A leucine on a surface loop marks this site on a Helicobacter glycosyltransferase family 9 protein, with phenylalanines and lysines nearby. All structures and binding outcomes here are computed, and none comes from an experiment.

Target sequence: MQDLTHIAFHRCNKLGDNIVALKAFYAAKILYPHAKILIYTNTLGANLYACVPFIDEIINLDEHKALPRRSIDILIITHKMAANIDFAKRTGAKRVIMQAHLSNLFLPNFLKDFNFSVKSRLESDNILRYVRMIDKSHFDSMLPTIDFTQAKLQSAPANQRYVQQFLDSHALAHQPLIGINIFGSGQSAWNFSLDVWLELIRTLARTYPMLTFILTSRAQSPLCSVCFDEPNIIVFANNDDILNLVALTSHLAMLVSVDTGNIHMADNLGIPRVGLYLRSVLNRWAAIGFNNQSFSTKNFVDTCINKGGGIAERAEEFASLSVATGQDPNPLAPQFLTLVCEKLAQWLEICLNTPKETKGAVYENRKHQS

Starting minibinder: MIDLSAETKKEMFADIDDALIYLYLKHRKNKKKAAYIFKLKKLYDKLEDDENVDIKVVRKEYLKVVKYYKKNK

Predicted structure:
């Protein structure tokens, strides 16, 4: 397989879904450095991936263009459905790798992943399985050399200027920045109410006047009409450019978030994070896919066999309040506040006890590592 | 032992196909069961192609497949 010239992925999903795929894209580029990495994606994915240096080509399927003919050696389909099998046929790829589906069982150029444990493994690792299927021996021998902390999103200079101008407009933005995202997606019904979030945010801001809390939102969100008396609370009402959120996230000391794309962005950028989760999704969607440790064949195999309860314990930069039931979460707000305060205190202790020269480097590195 | 705990339409359709593949691999020598499994596949592929299908309709069909899987696994 060392003569591969084009490896393509199909990933057309929401923000978090698209972010966790970056692990597999990076692995493919490291394992096959002479191959072009092509991504077939939606508009959100095309915008998100635009500055990623290890992606060679992006094809936005939402633009309704006829598929350009490509000599594709390997096409990886990351979501099993009949429509995606039909898509794979239209590309003319020499081999297709995807999860087994009744419609692909008898297709000779399809290599099928019989993975019945999708929910027990990180989604980033579910996708990484397909890269291993290209050449298992090569993957297993090279896996210890892959540093997944390098699979990072990037932003353009314009995005960096946009965020810097925002920060420069607020006097307390020179303080360490704590991001807070309260807006969910498919689980928005299981979330604190706005009033509970506001009380929690105000309590944090009053408890930590030496920190600045940035509330991330879209324009015209409910947060845009809230009046805050606390000078260390600021609202980042982003325009429609997702790379502004990438640039902002790279400035954060910590992100507090519900289970959505924002927390996966923090994971990808190496930002400590605290999440509000339903326990039923934690094994697959815990924001621990891009940790600072090299990934080994043993750890990958253990994840593949389903070590469910152990996944959340593998990354000290990730904490979550998670519960087994979907009951009203609002009574859990004091427990969540306690968890956030514990992580903030731990972070502050590190910063206060760092020698002057090292302390400056820590802040500068976080701002420059975006 | 397949985890059939899906909550979204996409996950329900993926779970349905996982269950049907498992049952096909186990029962493929039984022509009646194999034919029925592919009949279910065609139904669920058609439902999946309908972007506007009500999640309640999908959940109803999903629960039927879960019951069938548990009986025949």
């Amino acid at each position: 397989m060392q003569d591969l010239t084009h490896i393509a992925f199909h990933r057309c999903n929401k923000l978090g879904d698209n972010i966790v795929a970056l692990k597999a894209f990076y692995a493919a580029k490291i394992l096959y450095p002479h191959a072009k990495i092509l991504i077939y994606t939606n508009t959100l994915g095309a915008n998100l991936y635009a500055c990623v240096p290890f992606i060679d080509e992006i094809i936005n399927l939402d633009e309704h263009k006829a598929l350009p003919r490509r000599s594709i050696d390997i096409l990886i389909i990351t979501h099993k459905m009949a429509a995606n099998i039909d898509f794979a046929k239209r590309t003319g790829a020499k081999r297709v790798i995807m999860q087994a589906h009744l419609s692909n069982l008898f297709l000779p150029n399809f290599l099928k992943d019989f993975n019945f444990s999708v929910k027990s493994r990180l989604e980033s690792d579910n996708i990484l399985r397909y890269v291993r299927m290209i050449d298992k021996s090569h993957f297993d021998s090279m896996l210890p050399t892959i540093d997944f902390t390098q699979a990072k999103l990037q932003s353009a200079p314009a995005n960096q200027r946009y965020v810097q101008q925002f920060l420069d407009s607020h006097a307390l933005a020179h303080q360490p920045l704590i991001g807070i995202n309260i807006f969910g997606s498919g689980q928005s019904a299981w979330n604190f109410s706005l009033d509970v979030w506001l009380e929690l945010i105000r309590t944090l801001a009053r408890t930590y006047p030496m920190l600045t809390f940035i509330l991330t939102s879209r324009a015209q969100s409910p947060l845009c009409s809230v009046c805050f008396d606390e000078p260390n609370i600021i609202v980042f009402a982003n325009n429609d450019d997702i790379l502004n959120l990438v640039a902002l996230t790279s400035h954060l000391a910590m992100l507090v978030s519900v289970d959505t794309g924002n927390i996966h962005m923090a994971d990808n950028l190496g930002i400590p994070r605290v999440g509000l989760y339903l326990r039923s999704v934690l094994n697959r969607w815990a924001a621990i896919g891009f940790n600072n440790q090299s990934f080994s064949t043993k750890n990958f195999v253990d994840t593949c066999i389903n070590k469910g309860g152990g996944i959340a314990e593998r990354a000290e930069e990730f904490a979550s309040l998670s519960v087994a039931t979907g009951q009203d979460p609002n009574p859990l707000a004091p427990q969540f506040l306690t968890l956030v305060c514990e992580k903030l205190a731990q972070w502050l202790e590190i910063c206060l006890n760092t020698p002057k020269e090292t302390k400056g480097a820590v802040y500068e590195n976080r701002k420059h590592q975006s | 032992m397949i985890d059939l705990s899906a909550e979204t339409k996409k996950e329900m359709f993926a779970d349905i196909d996982d269950a049907l593949i498992y049952l096909y691999l186990k029962h493929r020598k039984n022509k009646k069961k194999a034919a029925y499994i592919f009949k279910l596949k065609k139904l669920y592929d058609k439902l999946e192609d309908d972007e506007n299908v009500d999640i309640k309709v999908v959940r109803k069909e999903y629960l039927k497949v879960v019951k069938y899987y548990k009986k025949n696994k």

The binder's first two helices meet that leucine, target L102, while its first helix also reaches target K80, F114, F116 and K119. Each variant is compared with the parent, the best design so far.

Q: How does A14→D, in the binder's first helix, fare?

A: It ranks lower. Alanine only grazes target K80, whereas aspartate lies against it, hydrogen-bonds to target H79 and forms a salt bridge with target R284. However, binder D17 loses its bonds to target K80 and L102. Acids one helical turn apart may be competing.

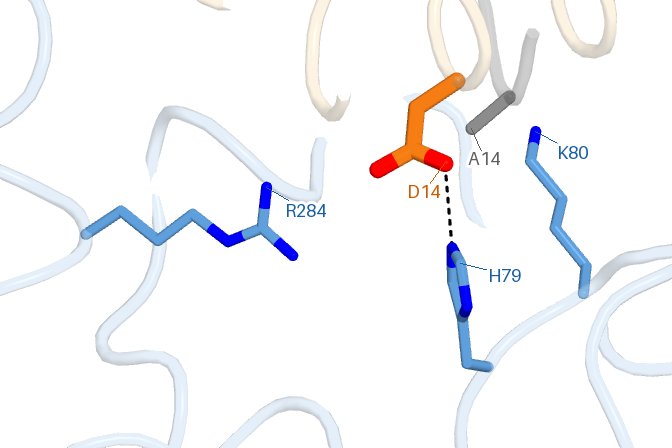
A14→D near target H79, K80 and R284, with the old side chain gray, the new one orange and target residues blue. Only one of the repeated predictions is pictured each time, with dashes for its possible hydrogen bonds; the description keeps to bonds found in a majority of the models.

Q: What follows from I2→F in the N-terminal loop, with I37→V and K41→R in the second helix?

A: Predicted affinity is lower. Phenylalanine keeps isoleucine's contact with target F116, and valine engages target L102 more closely. Arginine touches target H101 and L102 but lacks lysine's hydrogen bond to target S103. That loss may matter, though no substitution is isolated.

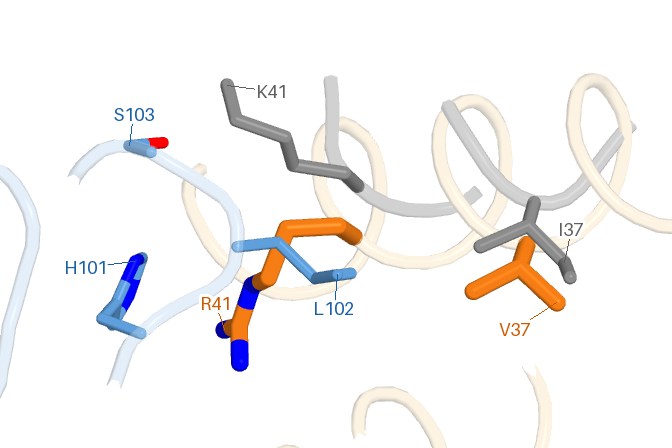
K41→R and I37→V beside target H101, L102 and S103.

Q: What does S5→E do in the N-terminal loop?

A: The ranking is about the same, and the parent stays. Serine only brushes target K119, and the glutamate variant makes a backbone hydrogen bond to it. The added charge forms no salt bridge, which may explain the indifference.

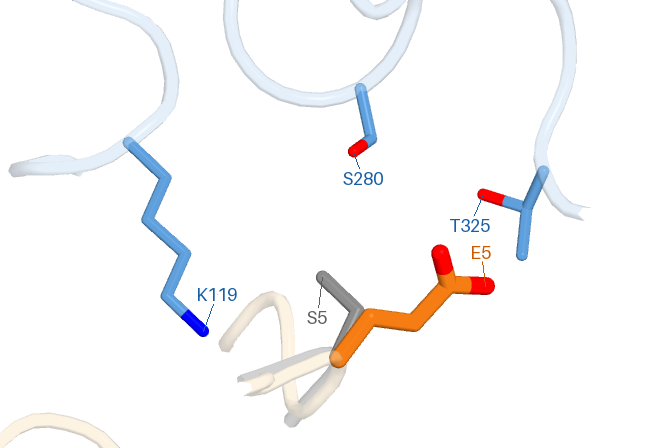
S5→E with target K119, S280 and T325.

Q: How does the calculation treat D15→V in the first helix?

A: It is disfavored. Aspartate forms a salt bridge with target K119, which neutral valine scarcely reaches. New hydrogen bonds from binder S5 to that lysine apparently cannot replace the charge pair and the other bonds lost.

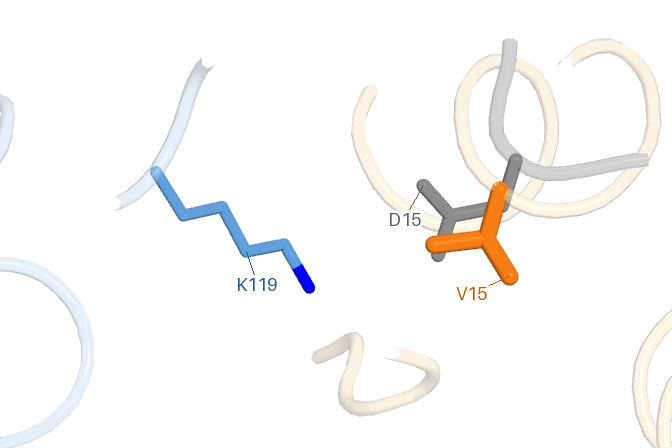
D15→V beside target K119.

Q: What about D17→T, further along that helix?

A: This variant ranks higher and becomes the parent. Threonine still rests against target K80 and H101, but gives up aspartate's salt bridge to K80 and hydrogen bond to the L102 backbone. Lost bonds do not explain a gain. Possibly a neutral residue is cheaper to bury here, with binder D18 already pairing with that lysine.

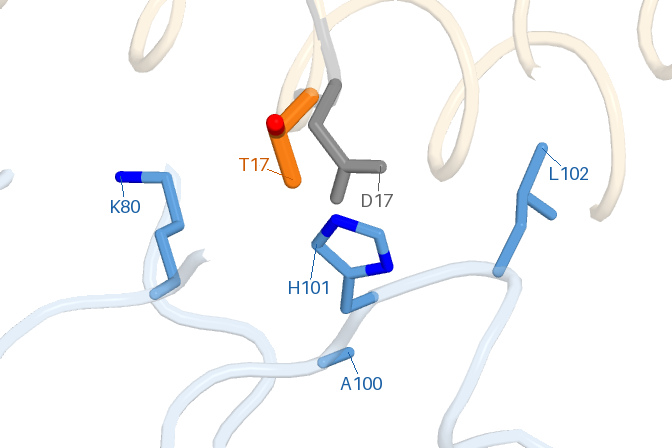
D17→T among target K80, A100, H101 and L102.

Q: Where does a variant combining loop substitution D3→E with A14→K and T17→G rank?

A: Far lower. Glutamate preserves the contacts with target K119, and the new lysine merely skims target H79, K80, Q99 and V118. Glycine loses threonine's packing against target K80 and H101. A loosened helix and repulsion between lysines are both plausible, but cannot be separated.

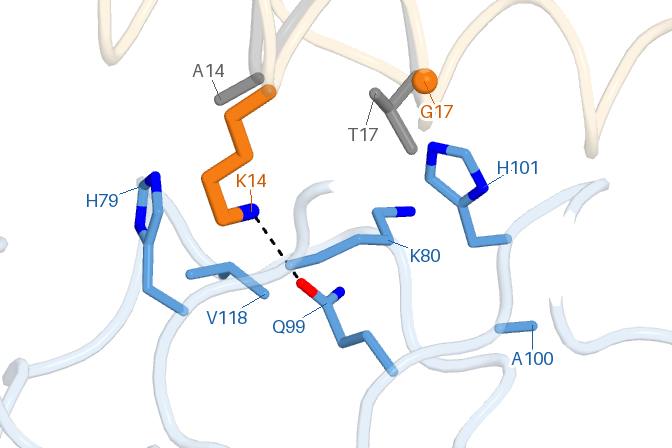
A14→K and T17→G with target H79, K80, Q99, A100, H101 and V118.

Q: What happens with D18→Y in the first helix?

A: The calculation strongly disfavors it. Aspartate pairs with target K80 and lies against target F116, while the tyrosine variant cannot be placed reliably on the target. Losing the charge and adding bulk may both hurt.

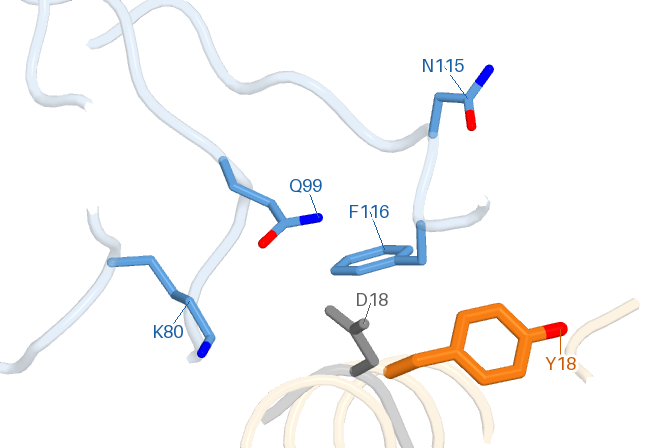
D18→Y near target K80, Q99, N115 and F116.

Q: How is L25→W, late in the first helix, judged?

A: Predicted affinity is much lower. Leucine makes a nonpolar contact with target F114. With tryptophan the modelled complex is too uncertain to read contacts from, though the larger ring may simply not fit.

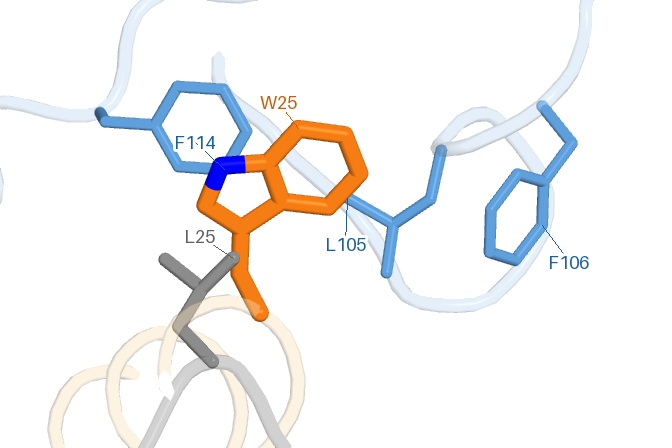
L25→W near target L105, F106 and F114.

Q: What does A14→D do in the parent carrying T17?

A: It is favored by the calculation and carried forward. Aspartate again replaces a glancing contact with packing against target K80 and a hydrogen bond to target H79. Binder D45 also gains contacts with target A82 and H101. Only position 17 distinguishes this from the earlier A14→D variant, suggesting that the region suits an acid at 14 once the one at 17 is gone.

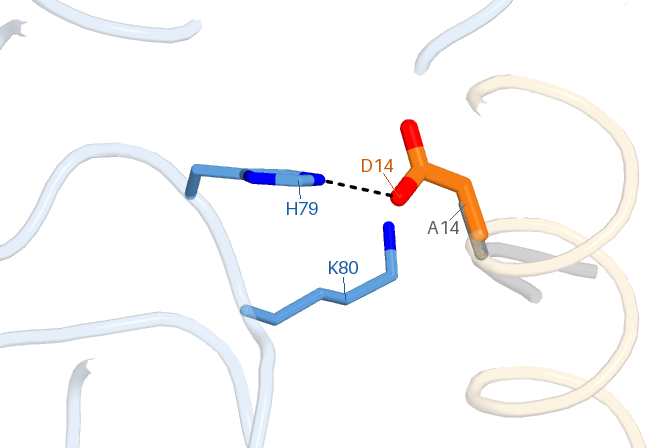
A14→D beside target H79 and K80.

Q: How does D49→L, toward the end of the second helix, compare?

A: Predicted affinity is essentially unchanged, so the parent is kept. Both side chains only graze target A83, and this edge position probably offers leucine little surface to bury.

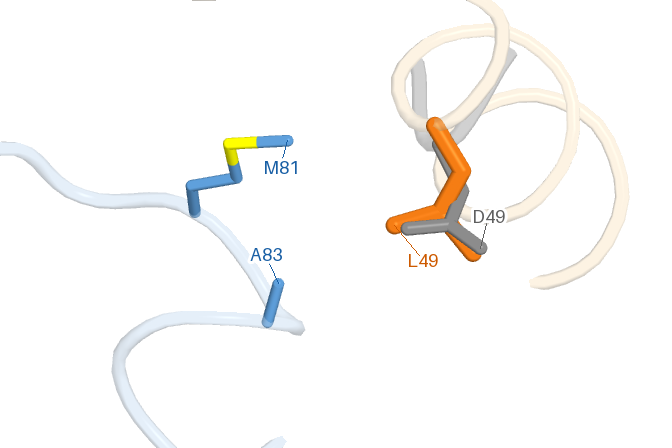
D49→L near target M81 and A83.

Q: What results from D18→Y together with F38→M and K41→H in the second helix?

A: The combination is computed to be highly unfavorable. Tyrosine touches target Q99, F116 and V118 but forfeits the salt bridge to target K80. Methionine retains contact with target L102, and histidine keeps the hydrogen bond to target S103. D18→Y is a likely contributor, given its earlier result alone, but the others may share the cost.

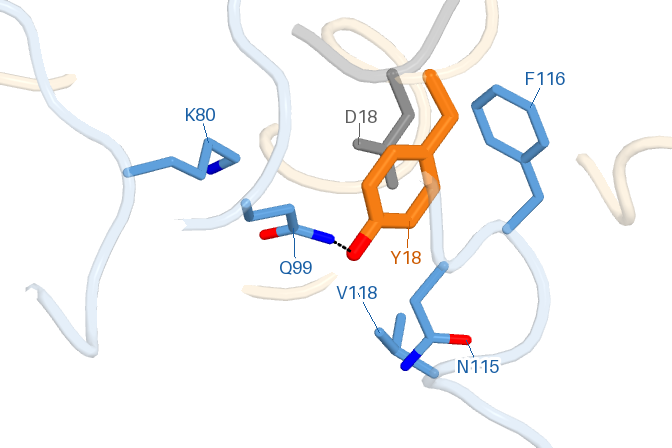
D18→Y with target K80, Q99, N115, F116 and V118.

Q: How does F38→S fare?

A: It ranks much lower. Phenylalanine covers target L102, whereas small, polar serine makes no lasting contact with the target. The leucine appears to need a substantial nonpolar partner here.

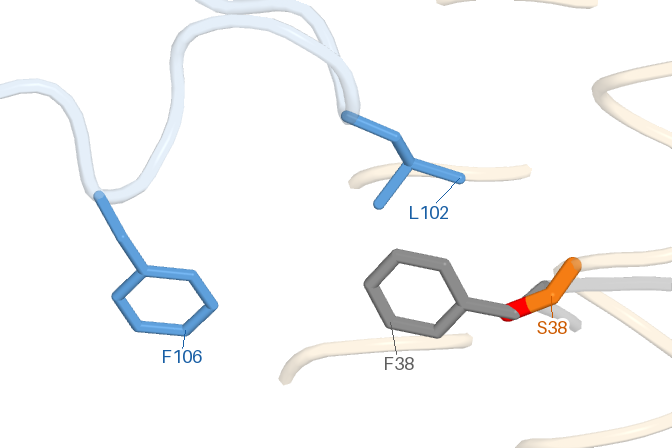
F38→S near target L102 and F106.

Q: What is the effect of D18→I?

A: Predicted affinity is lower. Isoleucine nestles against target K80, F116 and V118 but cannot form aspartate's salt bridge. Binder D14 pairs with target K80 and R284 instead, losing its hydrogen bond to target H79. As with tyrosine, extra packing seems a poor exchange for the charge.

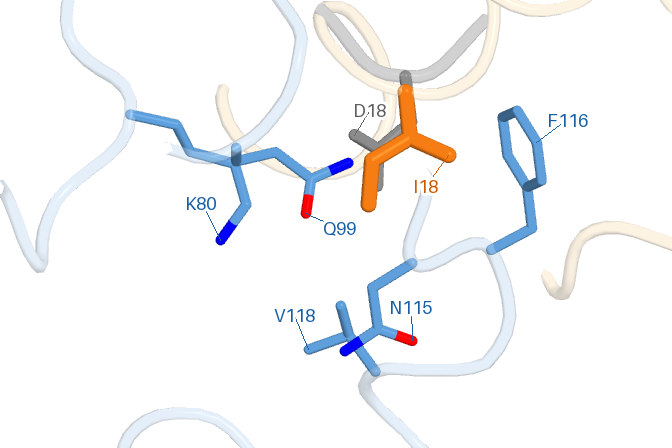
D18→I among target K80, Q99, N115, F116 and V118.

Q: What does E48→V do in the second helix?

A: It is strongly disfavored by the calculation. Both residues touch target M81, but nearby binder D45 loses its contacts with target A82 and H101. Valine suits helices less well and may disturb this stretch, though the contacts do not fully explain so large a drop.

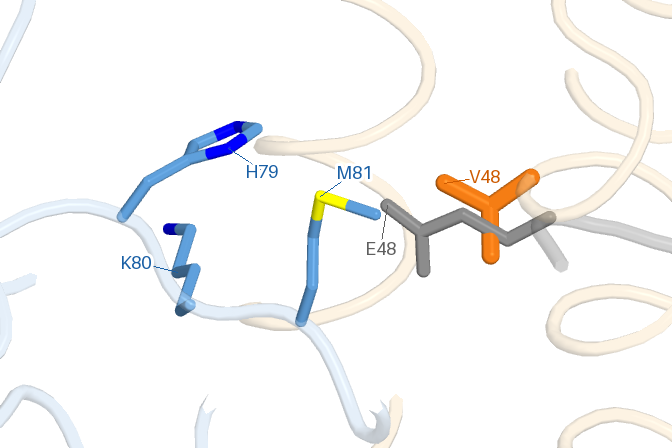
E48→V near target H79, K80 and M81.

Q: How do loop substitution E7→D, first-helix I21→V and third-helix K70→E fare together?

A: They rank higher, and this variant becomes the parent. Aspartate keeps glutamate's contacts with target L278 and T325 and adds a hydrogen bond to target S280. Valine touches the same target residues as isoleucine: A100, H101, L102, F114 and F116. Position 70 stays clear of the target. The new bond may help, but no single substitution can be credited.

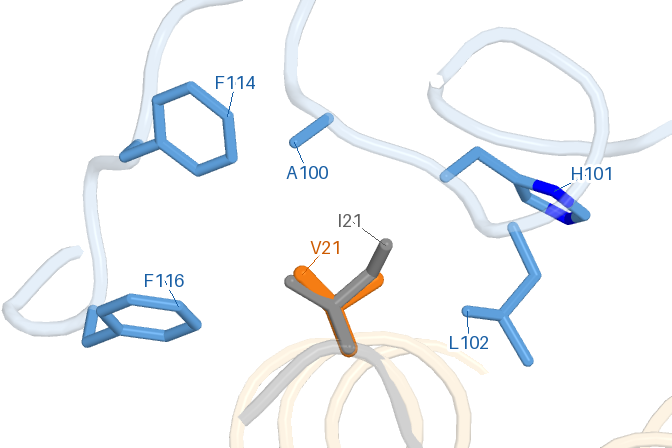
I21→V among target A100, H101, L102, F114 and F116.

Q: What does D18→I do in this parent?

A: It is computed to be unfavorable. Isoleucine again trades the salt bridge with target K80 for packing that extends to target V118, and binder D14 again releases target H79. The repeat supports a preference for aspartate here.

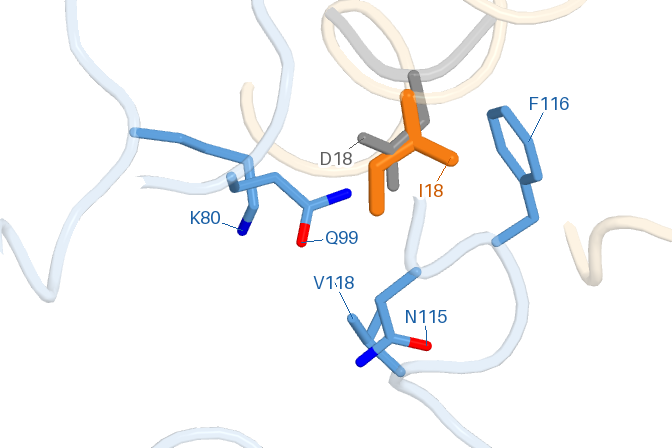
D18→I with target K80, Q99, N115, F116 and V118.

The best design carries E7→D, A14→D, D17→T, I21→V and K70→E. It ranks far above the start, and its interface is predicted with confidence.

Final sequence: MIDLSADTKKEMFDDITDALVYLYLKHRKNKKKAAYIFKLKKLYDKLEDDENVDIKVVRKEYLKVVKYYEKNK

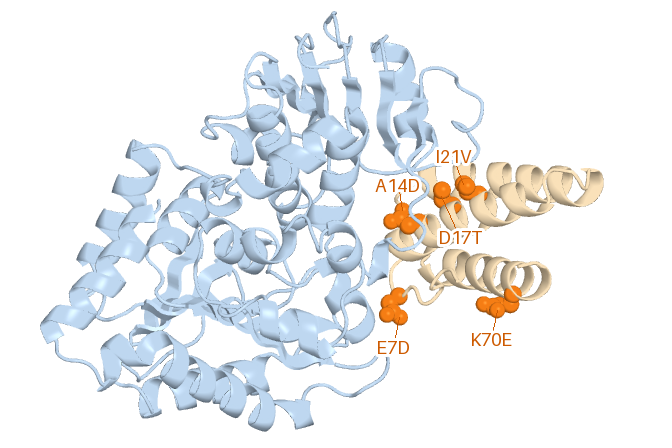
The final complex, with the target pale blue, the binder pale orange and side chains that differ from the start as orange spheres.

The predictions favor a nonpolar patch bordered by carefully placed acids. Binder V21, Y24 and F38 surround target L102, with V21 and L25 meeting target F114. Position 38 appears to need nonpolar bulk, while 25 prefers leucine to tryptophan. Binder D15 and D18 pair with target K119 and K80, and D14 bonds to target H79, an advantage seen with neutral T17 beside it. Binder D7 and K41 supply hydrogen bonds to target S280 and S103, though neither is tested alone, and the substitutions tried at 5 and 49 matter little. The calculations argue against acids at both 14 and 17, hydrophobic replacements at 15 or 18, tryptophan at 25, serine at 38 and valine at 48.